# Designing an antibody Fv against a HicA family toxin

The target is a bacterial HicA family toxin, part of a toxin-antitoxin addiction module.

Target sequence: MSGYTREVKAILLRHGCRMIRQGRGDHEIWESPVNGERFTVDGDIRSRHTANGTLKDAGLPKAF

The site spans the end of a helix, neighboring strands and nearby loops. The binder is an antibody Fv, numbered sequentially along each of its heavy and light chains.

Starting sequences: VH: EVQLVQSGAEVKKPGESLKISCKGSGYSFTDNNIGWVRQMPGKGLEWMGMIWLYIDGARYSPSFQGQVTISADKSITTAYLQWSSLKASDTAMYYCARQLFVPEEGDEQPWGQGTLVTVSS VL: DIVMTQTPLSSPVTLGQPASISCRSSQSFDGPLDRFRFSWLQQRPGQPPRLLIYKVSSRASGVPDRFSGSGAGTDFTLKISRVEAEDVGVYYCMQSLLGPFTFGGGTKVEIK

Structure prediction before any mutation:
């Protein structure tokens, strides 16, 4: 019940990030207009460290 | 309600610096992403760049990269557009606008009233 | 850069008659949630632009229902079912799919 995936994606979308394709396994490839970088989003984000790491990859501050 | 209020019109000479402002009100600062748009006299709209106010992060259209600086002061909920050395070709109307990437019903995306910049000898 | 091509450039119309404005994108809006990245703006004479339609077909607050948006892929349309005098102005499509964000060249709606 303690997954972070929905909230992480909501934050990403709010800041203009978008999914550009499905990756291998459960992960997705996203792009951030904040830093111009592509990054992976795990299909099941279970830890605060992974959640904040994903936000960092998007050029965003910690939220968790 | 969300409002964007821009600084007043400017008359400048080539080579002068200028910083114009866009103050947001009536909403949480953390939700404001502010885009800057140029409209040259009689012409269409050109996106110049954007700042995410919460993270103080700016991105520029390649056409404006290095030509202007977009910045913000979070403490007064204000974004800025700045030139270090104006050219006559900078004569235009400049708009700020709140840009949401996932707008839902009820979300407001106002535009500022515009700041006319006239650069002439 | 994504090029947004609007037609017509000018649309003179008799009061009470329909108007139709097309916008074609050089890149398709096929991805999940790409519809959020397309909007229409209205700029009345002497005024700043305002958001008219977001998410391809959703009217912004205060926009009358004579305005409708539609489209998918690369082709989008704004329709005004019965043009009124207050609808005079320039209409722009806009994409925020990929930076730099870009506008169409504009379509001037005017009363003939």
């Amino acid at each position: 019940m303690s997954g972070y995936t929905r909230e992480v994606k909501a934050i990403l979308l709010r800041h203009g990030c978008r999914m550009i394709r499905q990756g291998r396994g459960d992960h997705e490839i996203w792009e951030s207009p904040v830093n111009g970088e592509r990054f992976t989003v795990d299909g099941d984000i279970r830890s605060r460290h992974t959640a904040n790491g994903t936000l960092k990859d998007a050029g965003l501050p910690k939220a968790f | 309600e969300v409002q964007l209020v821009q600084s007043g019109a400017e008359v400048k000479k080539p080579g002068e610096s200028l910083k114009i402002s866009c103050k947001g009100s009536g909403y949480s600062f953390t939700d404001n992403n502010i885009g800057w748009v140029r409209q040259m006299p009689g012409k269409g709209l050109e996106w110049m760049g954007m700042i995410w106010l919460y993270i103080d992060g700016a991105r520029y259209s390649p056409s404006f990269q290095g030509q202007v600086t977009i910045s913000a002061d979070k403490s007064i909920t204000t974004a800025y557009l700045q030139w270090s050395s104006l050219k006559a070709s900078d004569t235009a109307m400049y708009y700020c606008a709140r840009q949401l990437f996932v707008p839902e019903e009820g979300d407001e995306q106002p535009w500022g009233q515009g700041t006319l910049v006239t650069v002439s000898s | 850069d994504i090029v947004m091509t609007q037609t017509p450039l000018s649309s003179p119309v008799t009061l009470g008659q329909p108007a139709s404005i097309s916008c074609r994108s050089s890149q398709s809006f096929d991805g999940p949630l790409d519809r959020f990245r397309f909007s229409w703006l209205q700029q009345r004479p002497g005024q700043p632009p305002r958001l008219l339609i977001y998410k391809v077909s959703s009217r912004a607050s205060g926009v009358p229902d004579r305005f409708s948006g539609s489209g998918a892929g690369t082709d989008f349309t704004l329709k005004i079912s019965r043009v009124e005098a207050e609808d005079v102005g320039v209409y722009y499509c806009m994409q925020s799919l990929l930076g730099p964000f870009t506008f169409g060249g504009g379509t001037k709606v005017e009363i003939k």

All structures and binding outcomes here come from computation, and none is measured. Each design is built on and compared with the baseline, the best design so far.

Design 1. What does heavy W52S do in CDR-H2? Prediction: it weakens binding. Heavy Trp52 hydrogen-bonds to the backbone of target His15 and rests against target His15, Pro33 and Val34. With serine, the Fv has no reliable modelled position, probably because so small a side chain cannot span that surface.

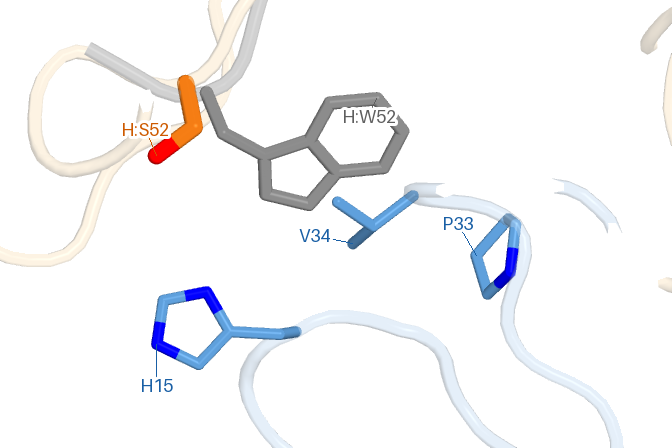
Heavy W52S overlaid on the baseline pose, with the old side chain gray, the new one orange and target His15, Pro33 and Val34 blue. Each close-up shows one of several predicted models, with close polar atoms joined by dashes; the discussion ignores those that don't recur across predictions.

Design 2. How does light L98F fare in CDR-L3? Prediction: the change is computed to be unfavorable. Light Leu98 lies against target Glu31, while the phenylalanine version cannot be placed with confidence. A bulky, nonpolar ring may be a poor neighbor for that acid.

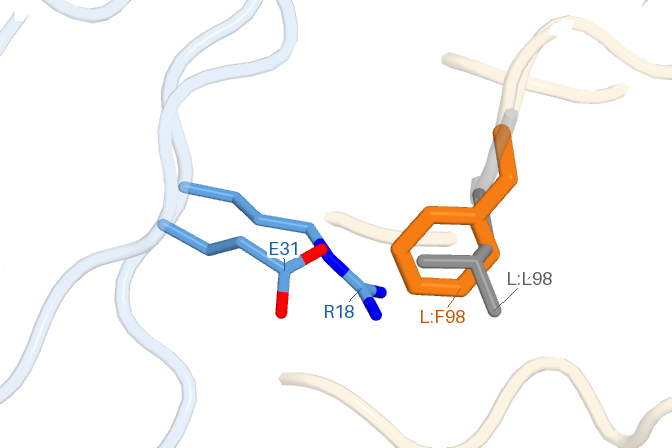
Light L98F beside target Arg18 and Glu31.

Design 3. What about heavy G57V with light L98Q? Prediction: the pair strengthens binding and joins the baseline. Heavy Val57 meets target Val34, where glycine has no lasting contact. Light Gln98 trades leucine's packing against target Glu31 for a faint touch on target Arg18 and Glu31. Added hydrophobic contact or a polar group near those charges could each contribute.

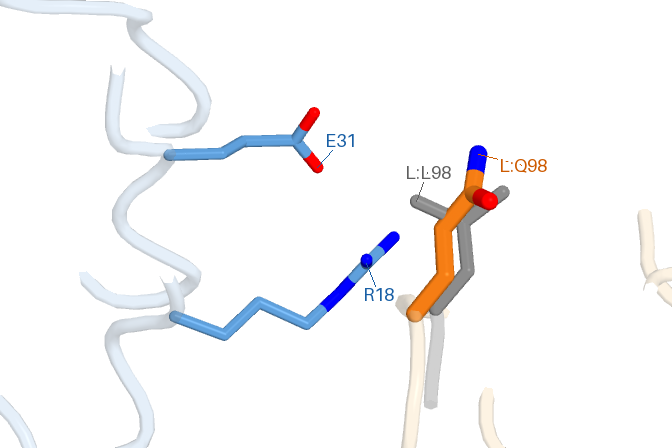
Light L98Q with target Arg18 and Glu31.

Design 4. What follows from light L97E in CDR-L3? Prediction: it is very damaging. Light Leu97 nestles against target Arg18 and hydrogen-bonds to it through its own backbone. Although glutamate offers the opposite charge, no dependable pose emerges, suggesting that nonpolar packing matters more here.

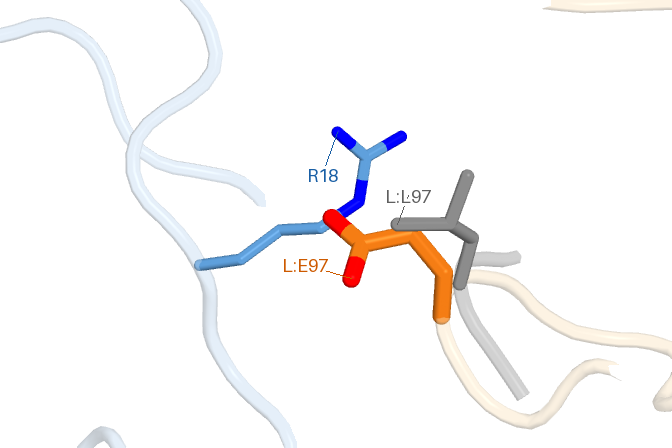
Light L97E overlaid on the baseline pose near target Arg18.

Design 5. How do heavy R59F and F101S act together? Prediction: they greatly weaken binding. Heavy Arg59 hydrogen-bonds to the backbone of target Pro33 and Val34, while heavy Phe101 in CDR-H3 covers target Arg14, His15 and Gly16. The new complex is uncertain. A phenyl ring cannot donate those bonds and serine offers little surface, so either change could be responsible.

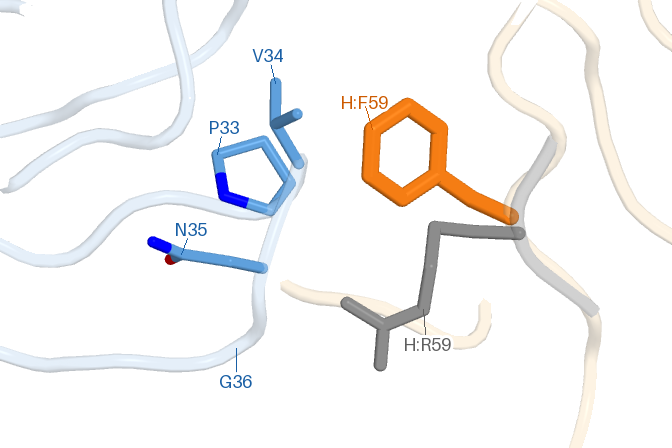
Heavy R59F overlaid on the baseline pose near target Pro33, Val34, Asn35 and Gly36.

Design 6. What happens with heavy W52R and Y54T? Prediction: the combination is computed to be highly unfavorable. Heavy Tyr54 only grazes target His15 and Pro61, whereas heavy Trp52 sits against target His15, Pro33 and Val34. The variant finds no convincing placement. Losing tryptophan is a plausible cause, given design 1, though threonine may contribute.

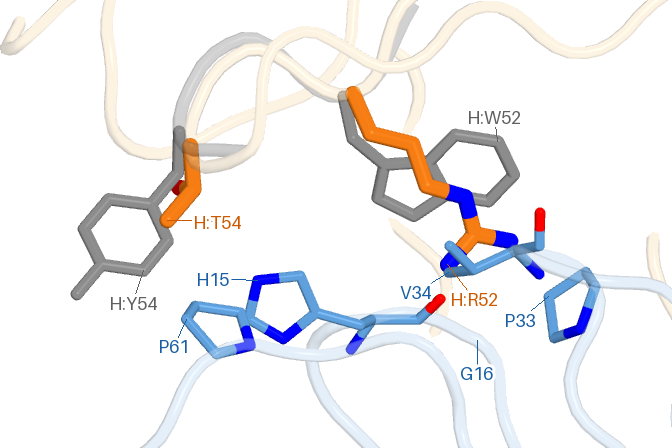
Heavy W52R and Y54T overlaid on the baseline pose near target His15, Gly16, Pro33, Val34 and Pro61.

Design 7. What does light G31F do in CDR-L1? Prediction: it is advantageous, and it is carried forward. Glycine has no consistent partner, but light Phe31 lies across target Met19, Ile20 and Arg21. The gain probably comes from covering nonpolar surface along this strand.

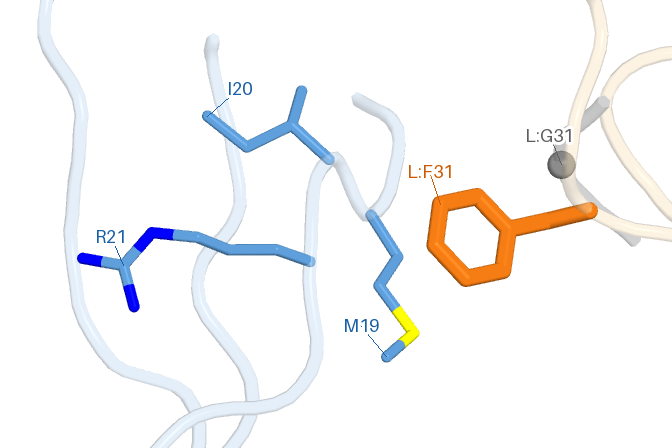
Light G31F beside target Met19, Ile20 and Arg21.

Design 8. How about heavy Y54D with light F31L? Prediction: together they are helpful, and this becomes the baseline. Heavy Asp54 replaces tyrosine's glancing contact with packing and a hydrogen bond to target His15. Light Leu31 keeps target Met19 and Ile20 but gives up Arg21, and heavy Val102 gains contact with target Arg14. The new bond may explain the gain, but neither change is tested alone.

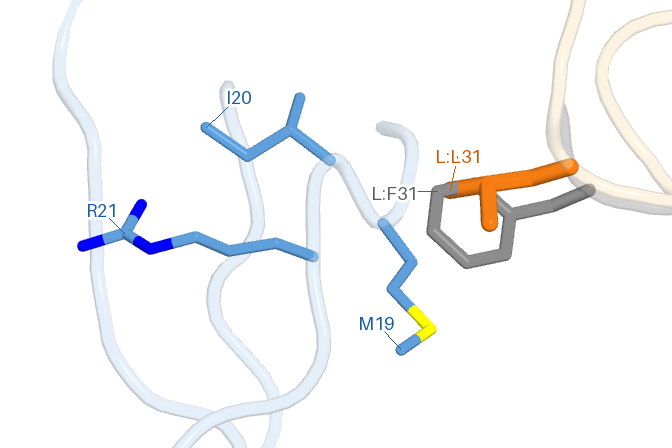
Light F31L with target Met19, Ile20 and Arg21.

Design 9. What comes of heavy V57Y plus light L97E? Prediction: binding weakens sharply. Heavy Tyr57 meets target Val34 more fully than valine does, and light Glu97 swaps leucine's packing and backbone bond for a salt bridge with target Arg18. However, the pose shifts, separating heavy Arg59's packing from target Val34, heavy Val102 from target Arg14 and light Leu31 from target Met19. Design 4 makes glutamate the likelier cause.

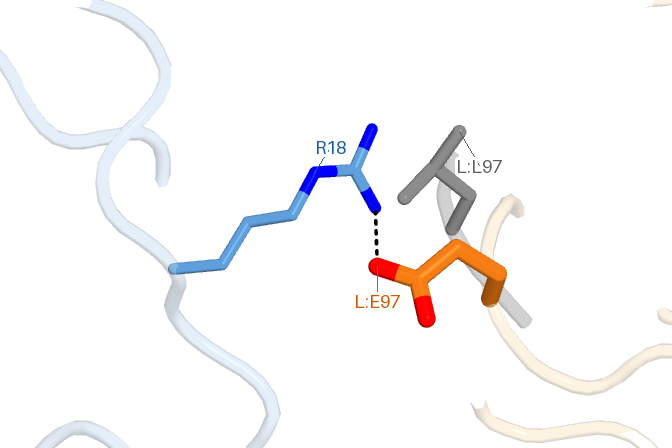
Light L97E beside target Arg18.

Design 10. What is the effect of heavy D54L? Prediction: it is very harmful. Leucine is close to aspartate in size but cannot form its hydrogen bond to target His15, and the Fv's placement becomes uncertain. That suggests polarity is valuable here.

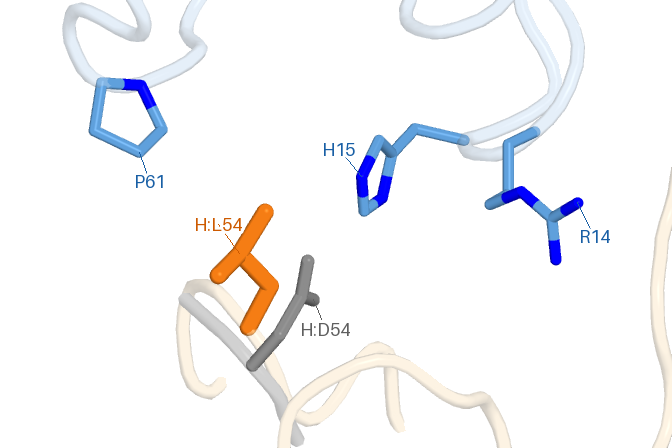
Heavy D54L among target Arg14, His15 and Pro61.

Design 11. How does heavy N33D fare in CDR-H1? Prediction: it is computed to be strongly unfavorable. Heavy Asn33 merely brushes target Arg14. An acid might seem to suit that neighbor, yet no reliable complex results. The contacts do not explain so large an effect.

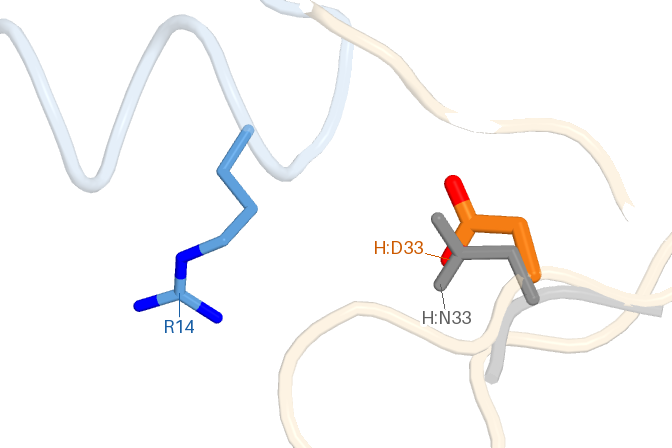
Heavy N33D overlaid on the baseline pose near target Arg14.

Design 12. What do heavy I55T and R59I do together? Prediction: they are highly damaging. Heavy Ile55 contacts target Val34 and Pro61, while threonine keeps Pro61 and hydrogen-bonds to target His15. Heavy Ile59 still touches target Val34 but lacks arginine's bonds to the backbone. Nearby, heavy Asp54 loses its bond to target His15, and heavy Trp52 leaves target Pro33 and moves its bond to the backbone of target Arg14. Threonine's new bond apparently cannot offset the disturbed network.

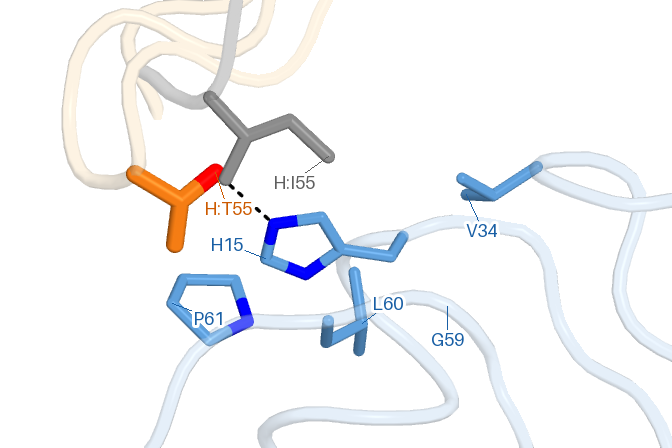
Heavy I55T with target His15, Val34, Gly59, Leu60 and Pro61.

Design 13. What about heavy R59S with F101V? Prediction: binding weakens greatly. Serine is probably too short for heavy Arg59's bonds to the backbone of target Pro33 and Val34, and valine too small to replace heavy Phe101 over target Arg14, His15 and Gly16. As in design 5, the pose is unresolved and the two effects cannot be separated.

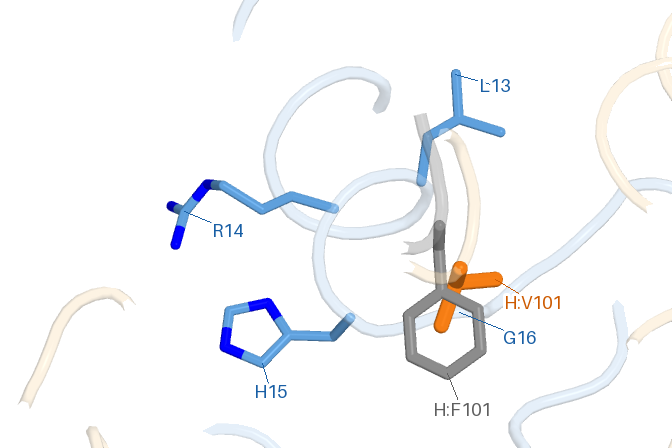
Heavy F101V overlaid on the baseline pose near target Leu13, Arg14, His15 and Gly16.

Design 14. How does heavy V57Y combine with light R37S? Prediction: the pair is very harmful. Light Arg37 in CDR-L1 hydrogen-bonds to the backbone of target Gly16 and Cys17, whereas serine makes no persistent contact. Heavy Tyr57 again adds contact with target Val34. The lost bonds are a likely cause, although tyrosine is never tested alone.

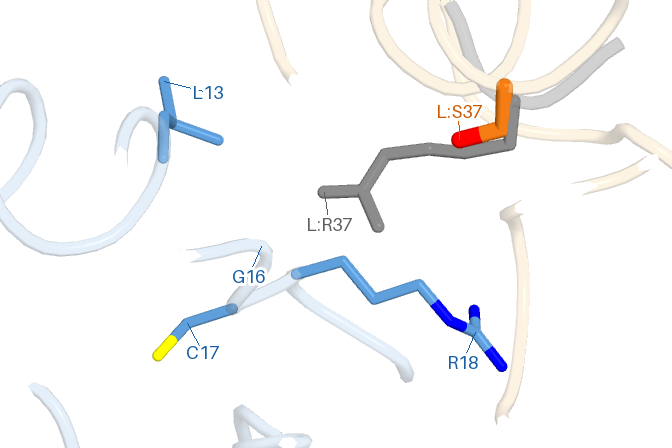
Light R37S beside target Leu13, Gly16, Cys17 and Arg18.

Design 15. What happens with heavy D54S and light R37I? Prediction: this design is computed to be far less favorable. Heavy Ser54 keeps a hydrogen bond to target His15 without aspartate's packing. Light Ile37 loses the bonds to target Gly16 and Cys17 and only skims target Arg18. Light Leu97 also lets go of target Arg18, and heavy Val102 of target Arg14. With design 14, this suggests that light Arg37 helps hold the interface together.

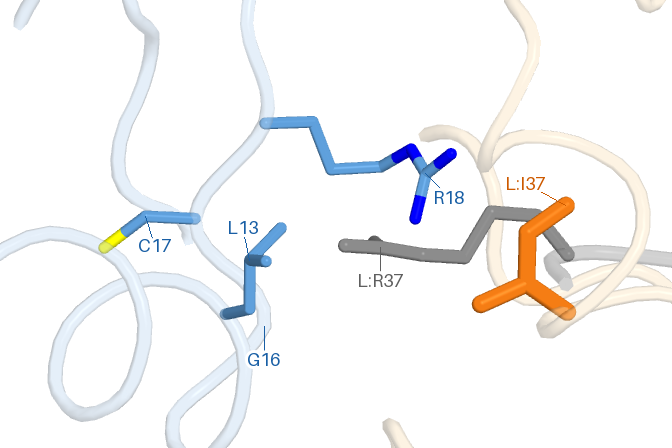
Light R37I with target Leu13, Gly16, Cys17 and Arg18.

Design 16. What does light Q98R do? Prediction: it is tolerated, with essentially no change, so the baseline keeps glutamine. Where light Gln98 makes only faint contact, arginine presses against target Glu31 and forms a salt bridge. It also approaches target Arg38, and repulsion there may cancel the benefit.

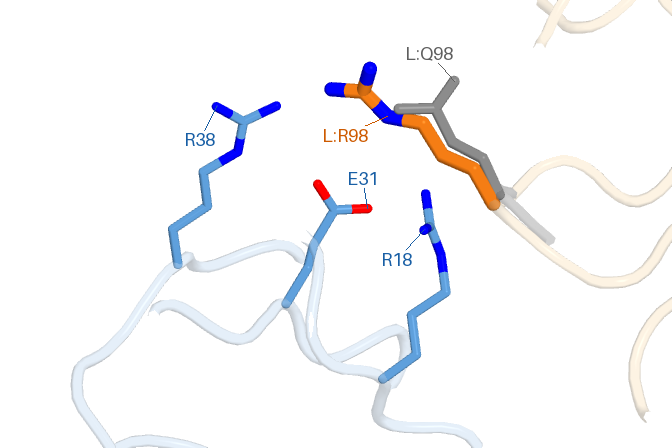
Light Q98R among target Arg18, Glu31 and Arg38.

The best overall is design 8, which is predicted to bind far better than the start and has a confidently modelled interface. It carries heavy Y54D and G57V with light G31L and L98Q.

Final sequences: VH: EVQLVQSGAEVKKPGESLKISCKGSGYSFTDNNIGWVRQMPGKGLEWMGMIWLDIDVARYSPSFQGQVTISADKSITTAYLQWSSLKASDTAMYYCARQLFVPEEGDEQPWGQGTLVTVSS VL: DIVMTQTPLSSPVTLGQPASISCRSSQSFDLPLDRFRFSWLQQRPGQPPRLLIYKVSSRASGVPDRFSGSGAGTDFTLKISRVEAEDVGVYYCMQSLQGPFTFGGGTKVEIK

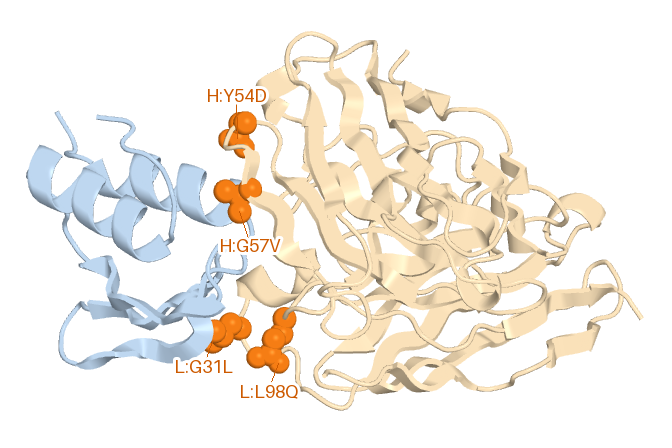
The final complex, with the target pale blue, the binder pale orange and side chains that differ from the start as orange spheres.

The predictions favor a binder that surrounds target His15 and hydrogen-bonds to the exposed backbone nearby. On the heavy chain, that means a large aromatic at Trp52, a short polar partner at Asp54 and a neutral Asn33. Paired changes also support keeping the nonpolar heavy Ile55 and Phe101, along with the long hydrogen-bond donors heavy Arg59 and light Arg37.

Around that center, the predictions favor a hydrophobic side chain at light position 31 for target Met19 and Ile20, and light Leu97 against target Arg18. Heavy Val57 suits the best design, as does glutamine or arginine at light position 98. They argue against shrinking the central aromatics, replacing the backbone-binding arginines, or putting phenylalanine at light position 98. They also disfavor an acid at light position 97 or heavy position 33, even with a target arginine close by.